The target was an OsmC family protein from Hyphomicrobiales.

Target sequence: MSELKVRTRETGAVAAMPEGQLPVITTPTGGKVELVTSVSQPGFNPLDLIYASVAACMALSARIAAGKLGLREKLGDVRVEVTGDKTHESPSRIERFHIAFHFVGDLSAEEKQHIAERAEEICTVSNTLRSNPAFDLKVE

Starting minibinder sequence: GDDDALREARRRALRVIREAADEFVEARRAAGGSDPVLARSQYDGLLDYIKMKLADIVDDDDAIRRSFDEALAER

Predicted starting complex, target first:
Amino acid sequence: MSELKVRTRETGAVAAMPEGQLPVITTPTGGKVELVTSVSQPGFNPLDLIYASVAACMALSARIAAGKLGLREKLGDVRVEVTGDKTHESPSRIERFHIAFHFVGDLSAEEKQHIAERAEEICTVSNTLRSNPAFDLKVE
Amino acid sequence: GDDDALREARRRALRVIREAADEFVEARRAAGGSDPVLARSQYDGLLDYIKMKLADIVDDDDAIRRSFDEALAER
Repeated sequence: MSELKVRTRETGAVAAMPEGQLPVITTPTGGKVELVTSVSQPGFNPLDLIYASVAACMALSARIAAGKLGLREKLGDVRVEVTGDKTHESPSRIERFHIAFHFVGDLSAEEKQHIAERAEEICTVSNTLRSNPAFDLKVE
Repeated sequence: GDDDALREARRRALRVIREAADEFVEARRAAGGSDPVLARSQYDGLLDYIKMKLADIVDDDDAIRRSFDEALAER
């Protein structure tokens, strides 16, 4: 353990929205997403980023869970679909996520269910959403 | 300051690795210990778990693996 070097990695995202334009998101590590806000435009709106984050995290977590369960060699492709139900009342929010796992492989239904349940336990994104984290607001 | 943040990051990294090592040992004990395919799957899954949990503070996958192997050897 004496050889393990640590660093701090910058995390987060910046939205830049010049007057009259749609937001562009960047990350310290070079990620970029251009947003749309109209239902008639193809692309990502802000809630799509929440759905995408849950889906990506669940997919990565499922591969890890299968490994922990001894099922790594049996698991092929993983696809995760995420949708949600929004409240009709203020404040507008996602009140329920619907998460569907699709696993390719020589896996029983029970093994697939077990992988999905363990993936949800591991998934930092869903754990964060359940935890009601604090927000600190600052105007500079 | 920054030295305090790095010390805390190092403590978290070691804790994650040691907890994963404990989980591996317990999983092997529960399985009776002799299935090499199961052992490899569990090892690889826990190694990937560590990499995921430490992605914000460690960028050397080989160092993670060596630290995990050391933690396992201590058990």

No experiments were involved: all structures and binding outcomes described here are computational predictions.

The first mutant was R10L/D56E. Binder R10, in helix 1, hydrogen-bonded to the backbone of target M1 and L4 and packed against V6, while loop residue D56 made a backbone hydrogen bond with target R9. The mutant scored far below the starting design, which remained the baseline. L10 touched target L4 and V6, and E56 kept its backbone bond and reached target T11. The loss of arginine's hydrogen bonds, which a leucine side chain cannot make, was a plausible cause.

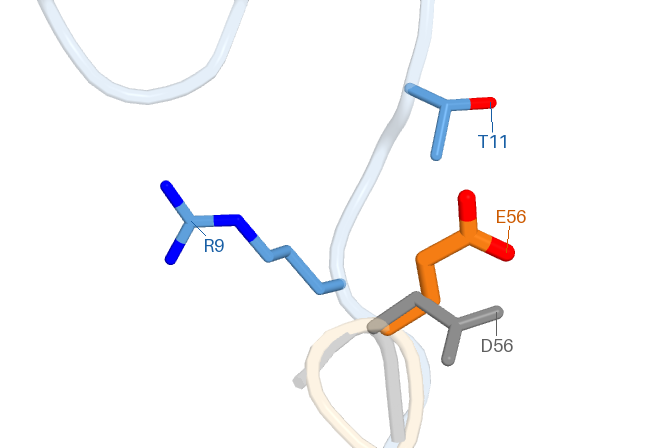
D56E near target R9 and T11, with the old side chain in gray, the new one in orange and target residues in blue. Only one of the repeated predictions is pictured each time, with dashes for its possible hydrogen bonds; only those that persist from model to model count as bonds in the text.

In S41D/I57V, binder S41 of helix 2 had hydrogen-bonded to the backbone of target G67, L71 and R72 and rested against G70. Loop residue I57 had paired its backbone with target R7. This mutant fell far below the baseline. No reliable binding geometry emerged, so neither mutation could be singled out.

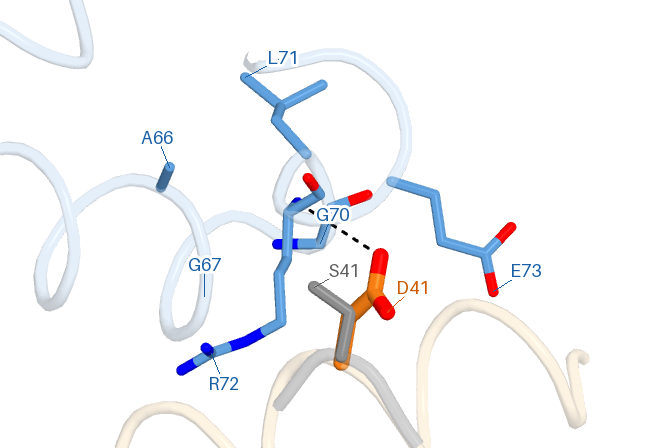
S41D beside target G67, G70, L71 and R72.

S41Y/E70V replaced the same serine along with binder E70, a helix 3 residue that only grazed target M1. The score was far below the baseline, and the complex could not be modelled with confidence. A tyrosine ring may have been too large for the backbone niche that serine occupied.

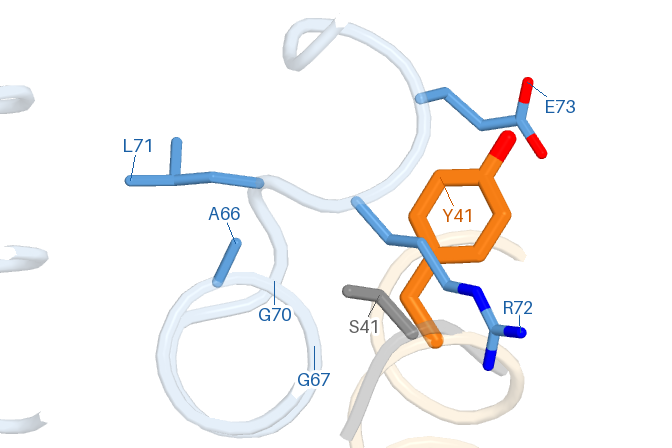
S41Y with target G67, G70, L71 and R72.

L38I/D44L altered helix 2, where L38 lay against target G70 and D44 both packed and formed a salt bridge with target R72. It scored above the baseline and replaced it. I38 only brushed G70, L44 still packed against R72, and binder M52 gained contact with target I122. The salt bridge appeared dispensable, perhaps because binder D48 also paired with R72, but the contacts did not clearly explain the gain.

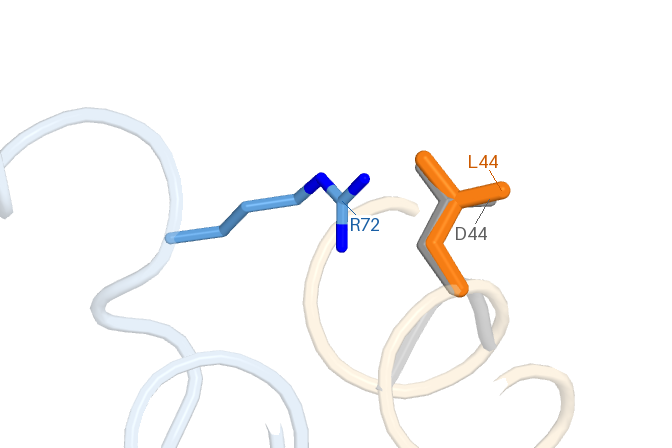
D44L next to target R72.

R10L/I57L changed binder R10, then bonded to the backbone of target L4 and touching V6, and I57, which packed and paired its backbone with target R7. The result was far below the baseline. The predicted placement was unreliable, although a second drop with L10 was consistent with a need for arginine's hydrogen bonding.

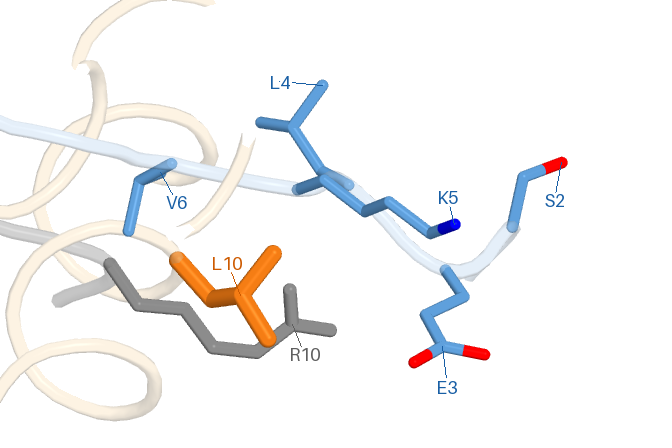
R10L laid onto the earlier design's pose, near target L4, K5 and V6.

L46H/Y49F involved two helix 2 residues: L46 touched target K68, and Y49 touched target I64 and I122. Scoring above the baseline, this mutant was carried forward. H46 stayed against K68, and F49 contacted all three residues. Elsewhere, binder Q42 bonded to the backbone of target K68, K53 bonded to target T124, and R66 formed a salt bridge with target E3. These added polar contacts may have accounted for the gain, which could not be assigned to either mutation.

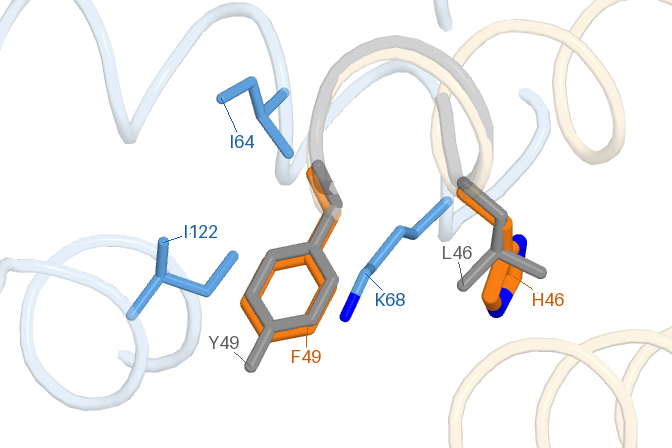
Y49F and L46H with target I64, K68 and I122.

R18E/S41D combined a change at binder R18, on the fringe of target M1, with replacement of the serine bonded to target G67, L71 and R72. It scored below the baseline. E18 remained peripheral, while D41 bonded to the backbone of target R72 and E73 but no longer to G67 or L71, and the K53 bond to target T124 disappeared. Unlike a hydroxyl, a carboxylate cannot donate hydrogen bonds, and its charge near E73 was probably also unfavorable.

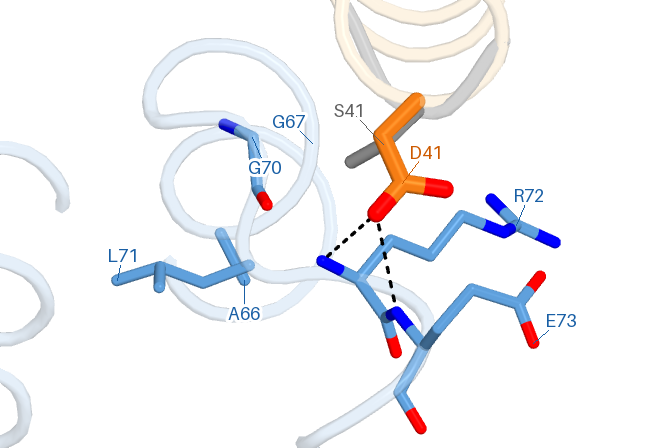
S41D among target G67, L71, R72 and E73.

D59T/E70R changed two acidic binder residues. D59, in the loop, formed a salt bridge with target R7, and E70 bonded to the backbone of target M1 while lying near the like charge of E3. The score was about level with the baseline, which was kept. T59 packed against target R9, and R70 grazed target S2. Small gains and losses elsewhere may have balanced, and neither acid appeared essential.

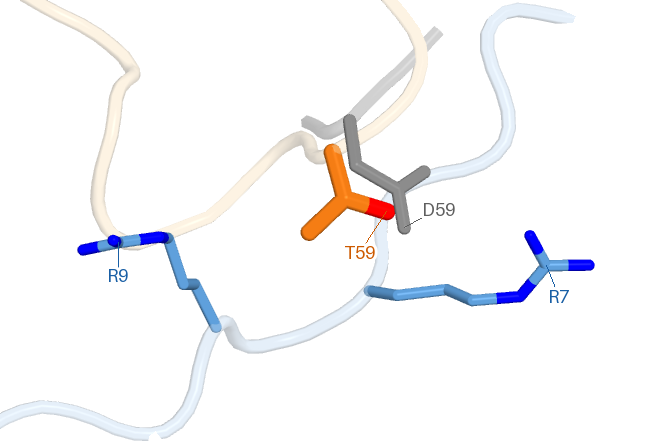
D59T near target R7 and R9.

S41Q/Q42E replaced the hydrogen-bonding serine and its neighbor, binder Q42, which bonded to the backbone of target G67 and K68. The pair scored far below the baseline. Q41 bonded to target R72 and E73 instead of G67 and L71, E42 lost the K68 bond, and binder V37 lost contact with E73. Because glutamine is neutral, the result suggested that fit at position 41 mattered beyond charge, though E42 may have contributed.

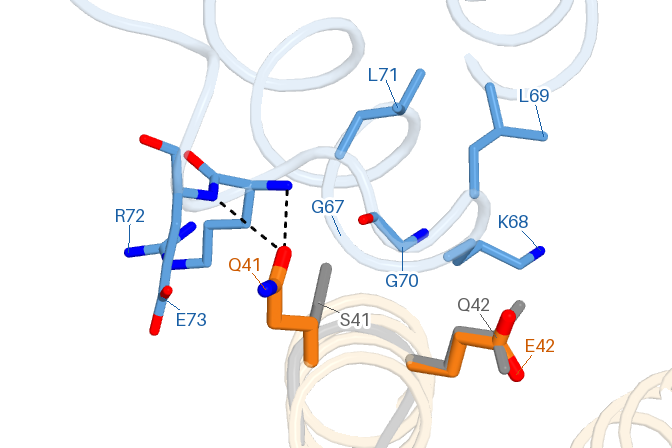
S41Q and Q42E along target residues G67 to E73.

In L44E/H46F, the original binder side chains lay against target R72 and K68, respectively. The mutant roughly matched the baseline and was not adopted. Both contacts persisted, although the K53 bond to target T124 was lost. These positions seemed to accept varied chemistry, possibly because arginine and lysine offer long, flexible chains to pack against.

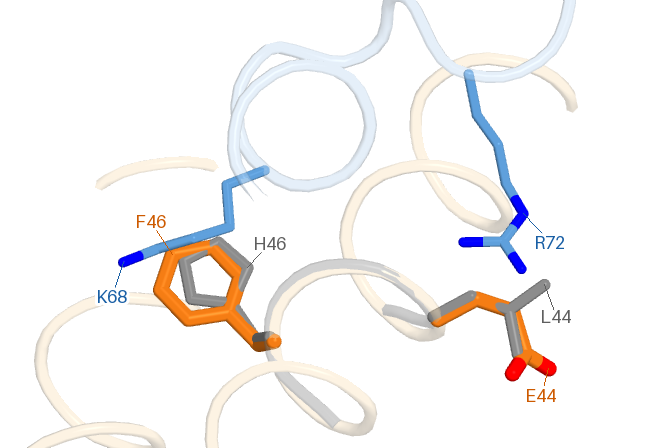
L44E and H46F with target R72 and K68.

F49Y/M52F restored the starting tyrosine and changed a nearby methionine in helix 2. Binder F49 had touched target I64, K68 and I122, and M52 had touched I64 and I122. This mutant scored above the baseline and took its place. Both new residues kept those partners, binder Q42 gained contact with target G70, and the R66 salt bridge with target E3 was lost. The larger, more rigid F52 may have covered the two isoleucines better, but its effect was not separated from that of Y49.

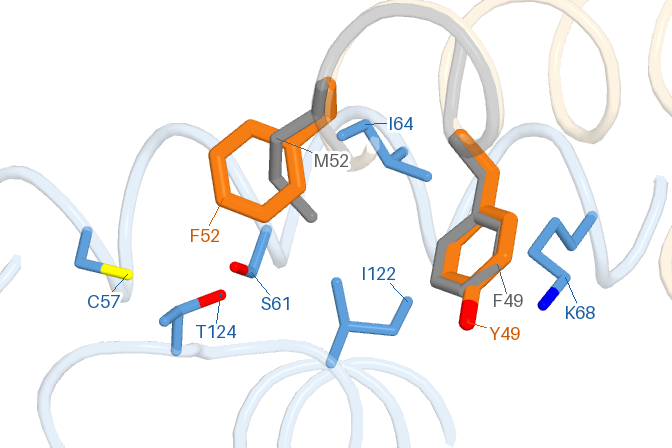
F49Y and M52F with target I64, K68 and I122.

R18Y/D56N changed binder residues with only marginal contacts, R18 to target M1 and D56 to target R7 and R9. Its score lay far below the baseline. The model gave no dependable arrangement of the two chains, and the sparse original contacts did not explain the drop.

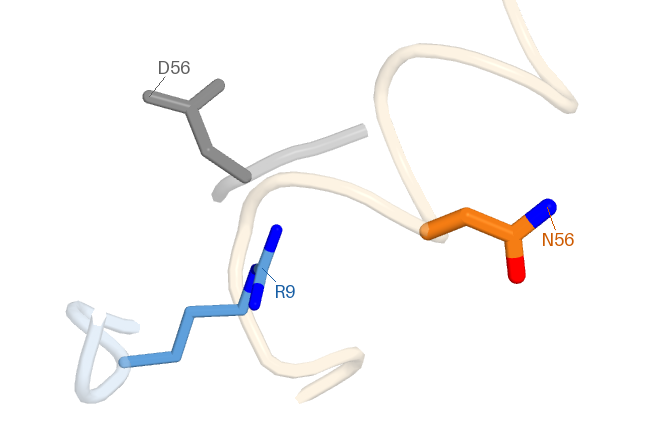
D56N laid onto the earlier design's pose, beside target R9.

L6I/A13R affected helix 1, where L6 packed against target V6 and R7 and A13 grazed target L4 and V6. The mutant came in below the baseline. I6 retained only slight contact with V6, R13 reached L4, and the backbone bond to target R7 moved from binder I57 to V58. Looser packing and this shifted pairing may have outweighed the new contact.

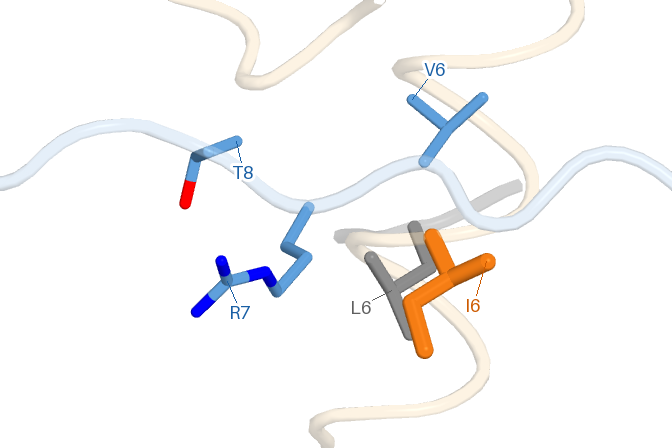
L6I near target V6, R7 and T8.

In I17L/H46N, binder I17 had been at the edge of target M1 and L4, and H46 had rested on target K68. The score was essentially unchanged, so the baseline stood. L17 stayed peripheral, N46 added a hydrogen bond to K68, and binder E23 gained a salt bridge with target R118. These polar contacts brought no net predicted benefit, perhaps because they competed with water.

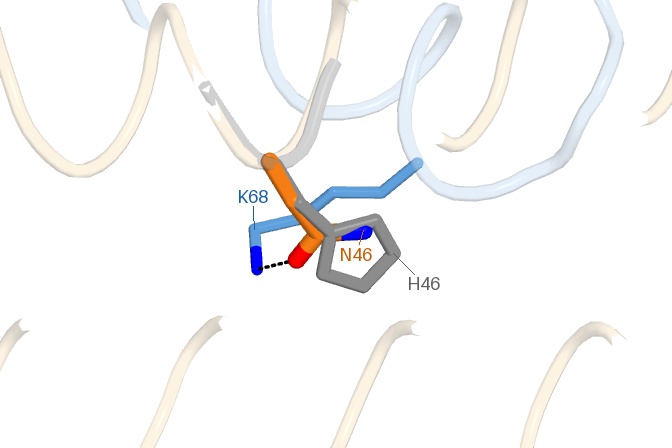
H46N next to target K68.

R10I/I57D replaced the binder arginine that bonded to target L4 and touched V6, together with the isoleucine paired with target R7. It scored far below the baseline. Both new residues made only glancing contacts, and binder L6 lost its packing against target V6 and R7. The hold on the target's N-terminal segment appeared to have loosened, through either mutation or both.

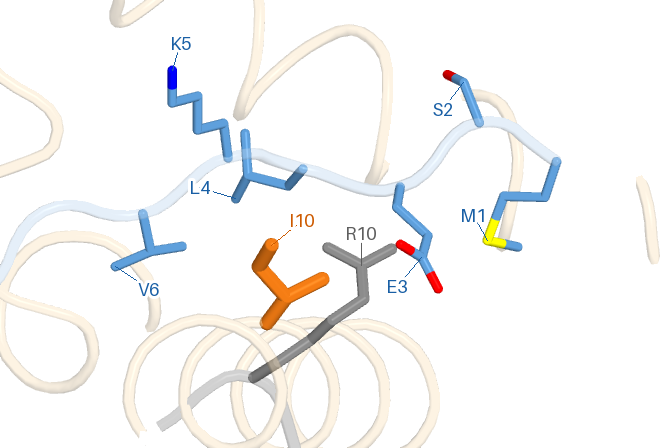
R10I beside target residues M1 to V6.

F52L/A63N changed binder F52, which covered target I64 and I122, and A63 of helix 3, which lay just within reach of target L4. The score dropped below the baseline. L52 touched only I64, while N63 packed against L4 and bonded to the backbone of target E3 and K5. Those additions apparently did not offset the loss of I122.

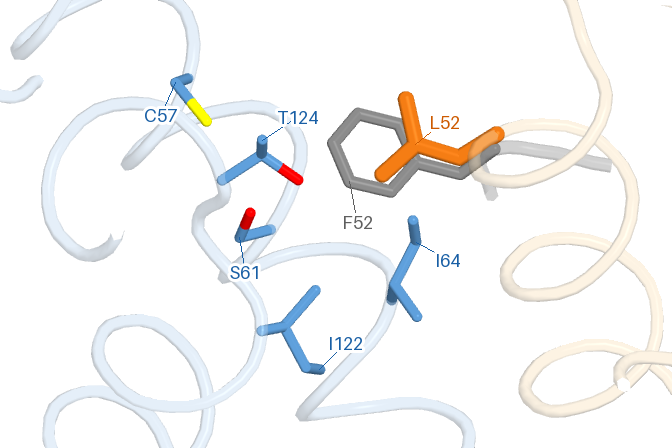
F52L with target I64, I122 and T124.

L6M/F52I replaced binder L6, set against target V6 and R7, and the phenylalanine spanning target I64 and I122. This mutant also scored below the baseline. M6 kept both contacts and binder A55 gained a backbone bond to target R9, but I52, like L52, missed I122. The shorter branched side chains probably lacked the necessary reach.

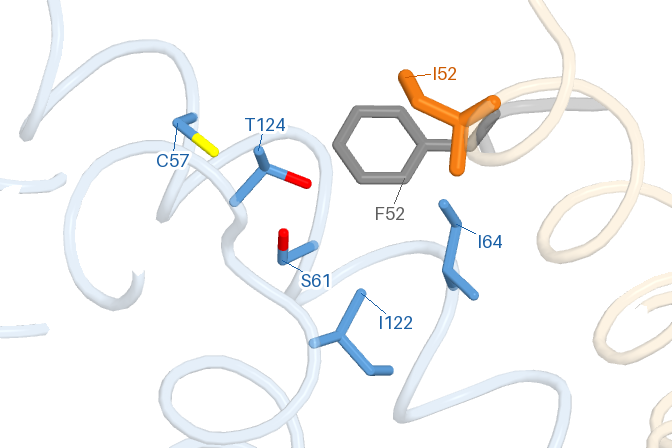
F52I with target I64, I122 and T124.

The best design was therefore the F49Y/M52F mutant, which differed from the start by L38I/D44L/L46H/M52F. It scored far above the starting design, and its interface was predicted with confidence.

Final sequence: GDDDALREARRRALRVIREAADEFVEARRAAGGSDPVIARSQYLGHLDYIKFKLADIVDDDDAIRRSFDEALAER

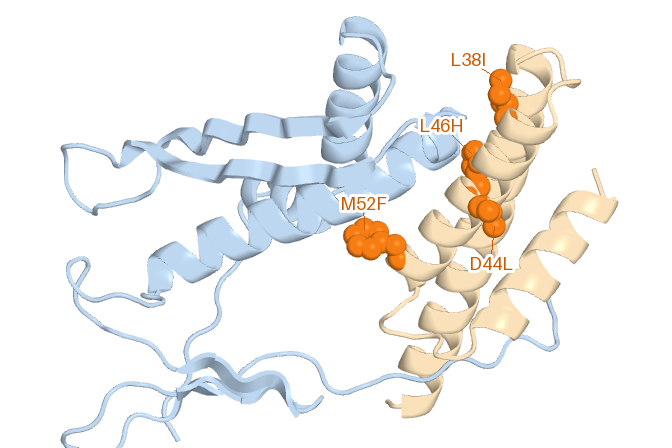
The final complex, with the target in pale blue, the binder in pale orange and side chains differing from the start as orange spheres.

Overall, the predictions favored a binder that held two regions of this target, although paired mutations left individual contributions uncertain. On the helical face, they favored a small hydrogen-bond donor, serine, at binder position 41 against the backbone of target G67, L71 and R72, and aromatic residues at 49 and 52 over target I64 and I122. Binder D48 and K53 supplied polar contacts to target R72 and T124. Along the N-terminal segment, the favored arrangement had binder R10 bonding to the backbone of target L4, L6 packing against target V6 and R7, and I57 pairing its backbone with R7. Binder positions 44, 46, 59 and 70 tolerated varied side chains. The predictions argued against acidic or larger residues at 41, aliphatic replacements for R10, and leucine or isoleucine at 52. Changes at 56 and 57 appeared only in mutants that scored far below the baseline, but were never tested alone.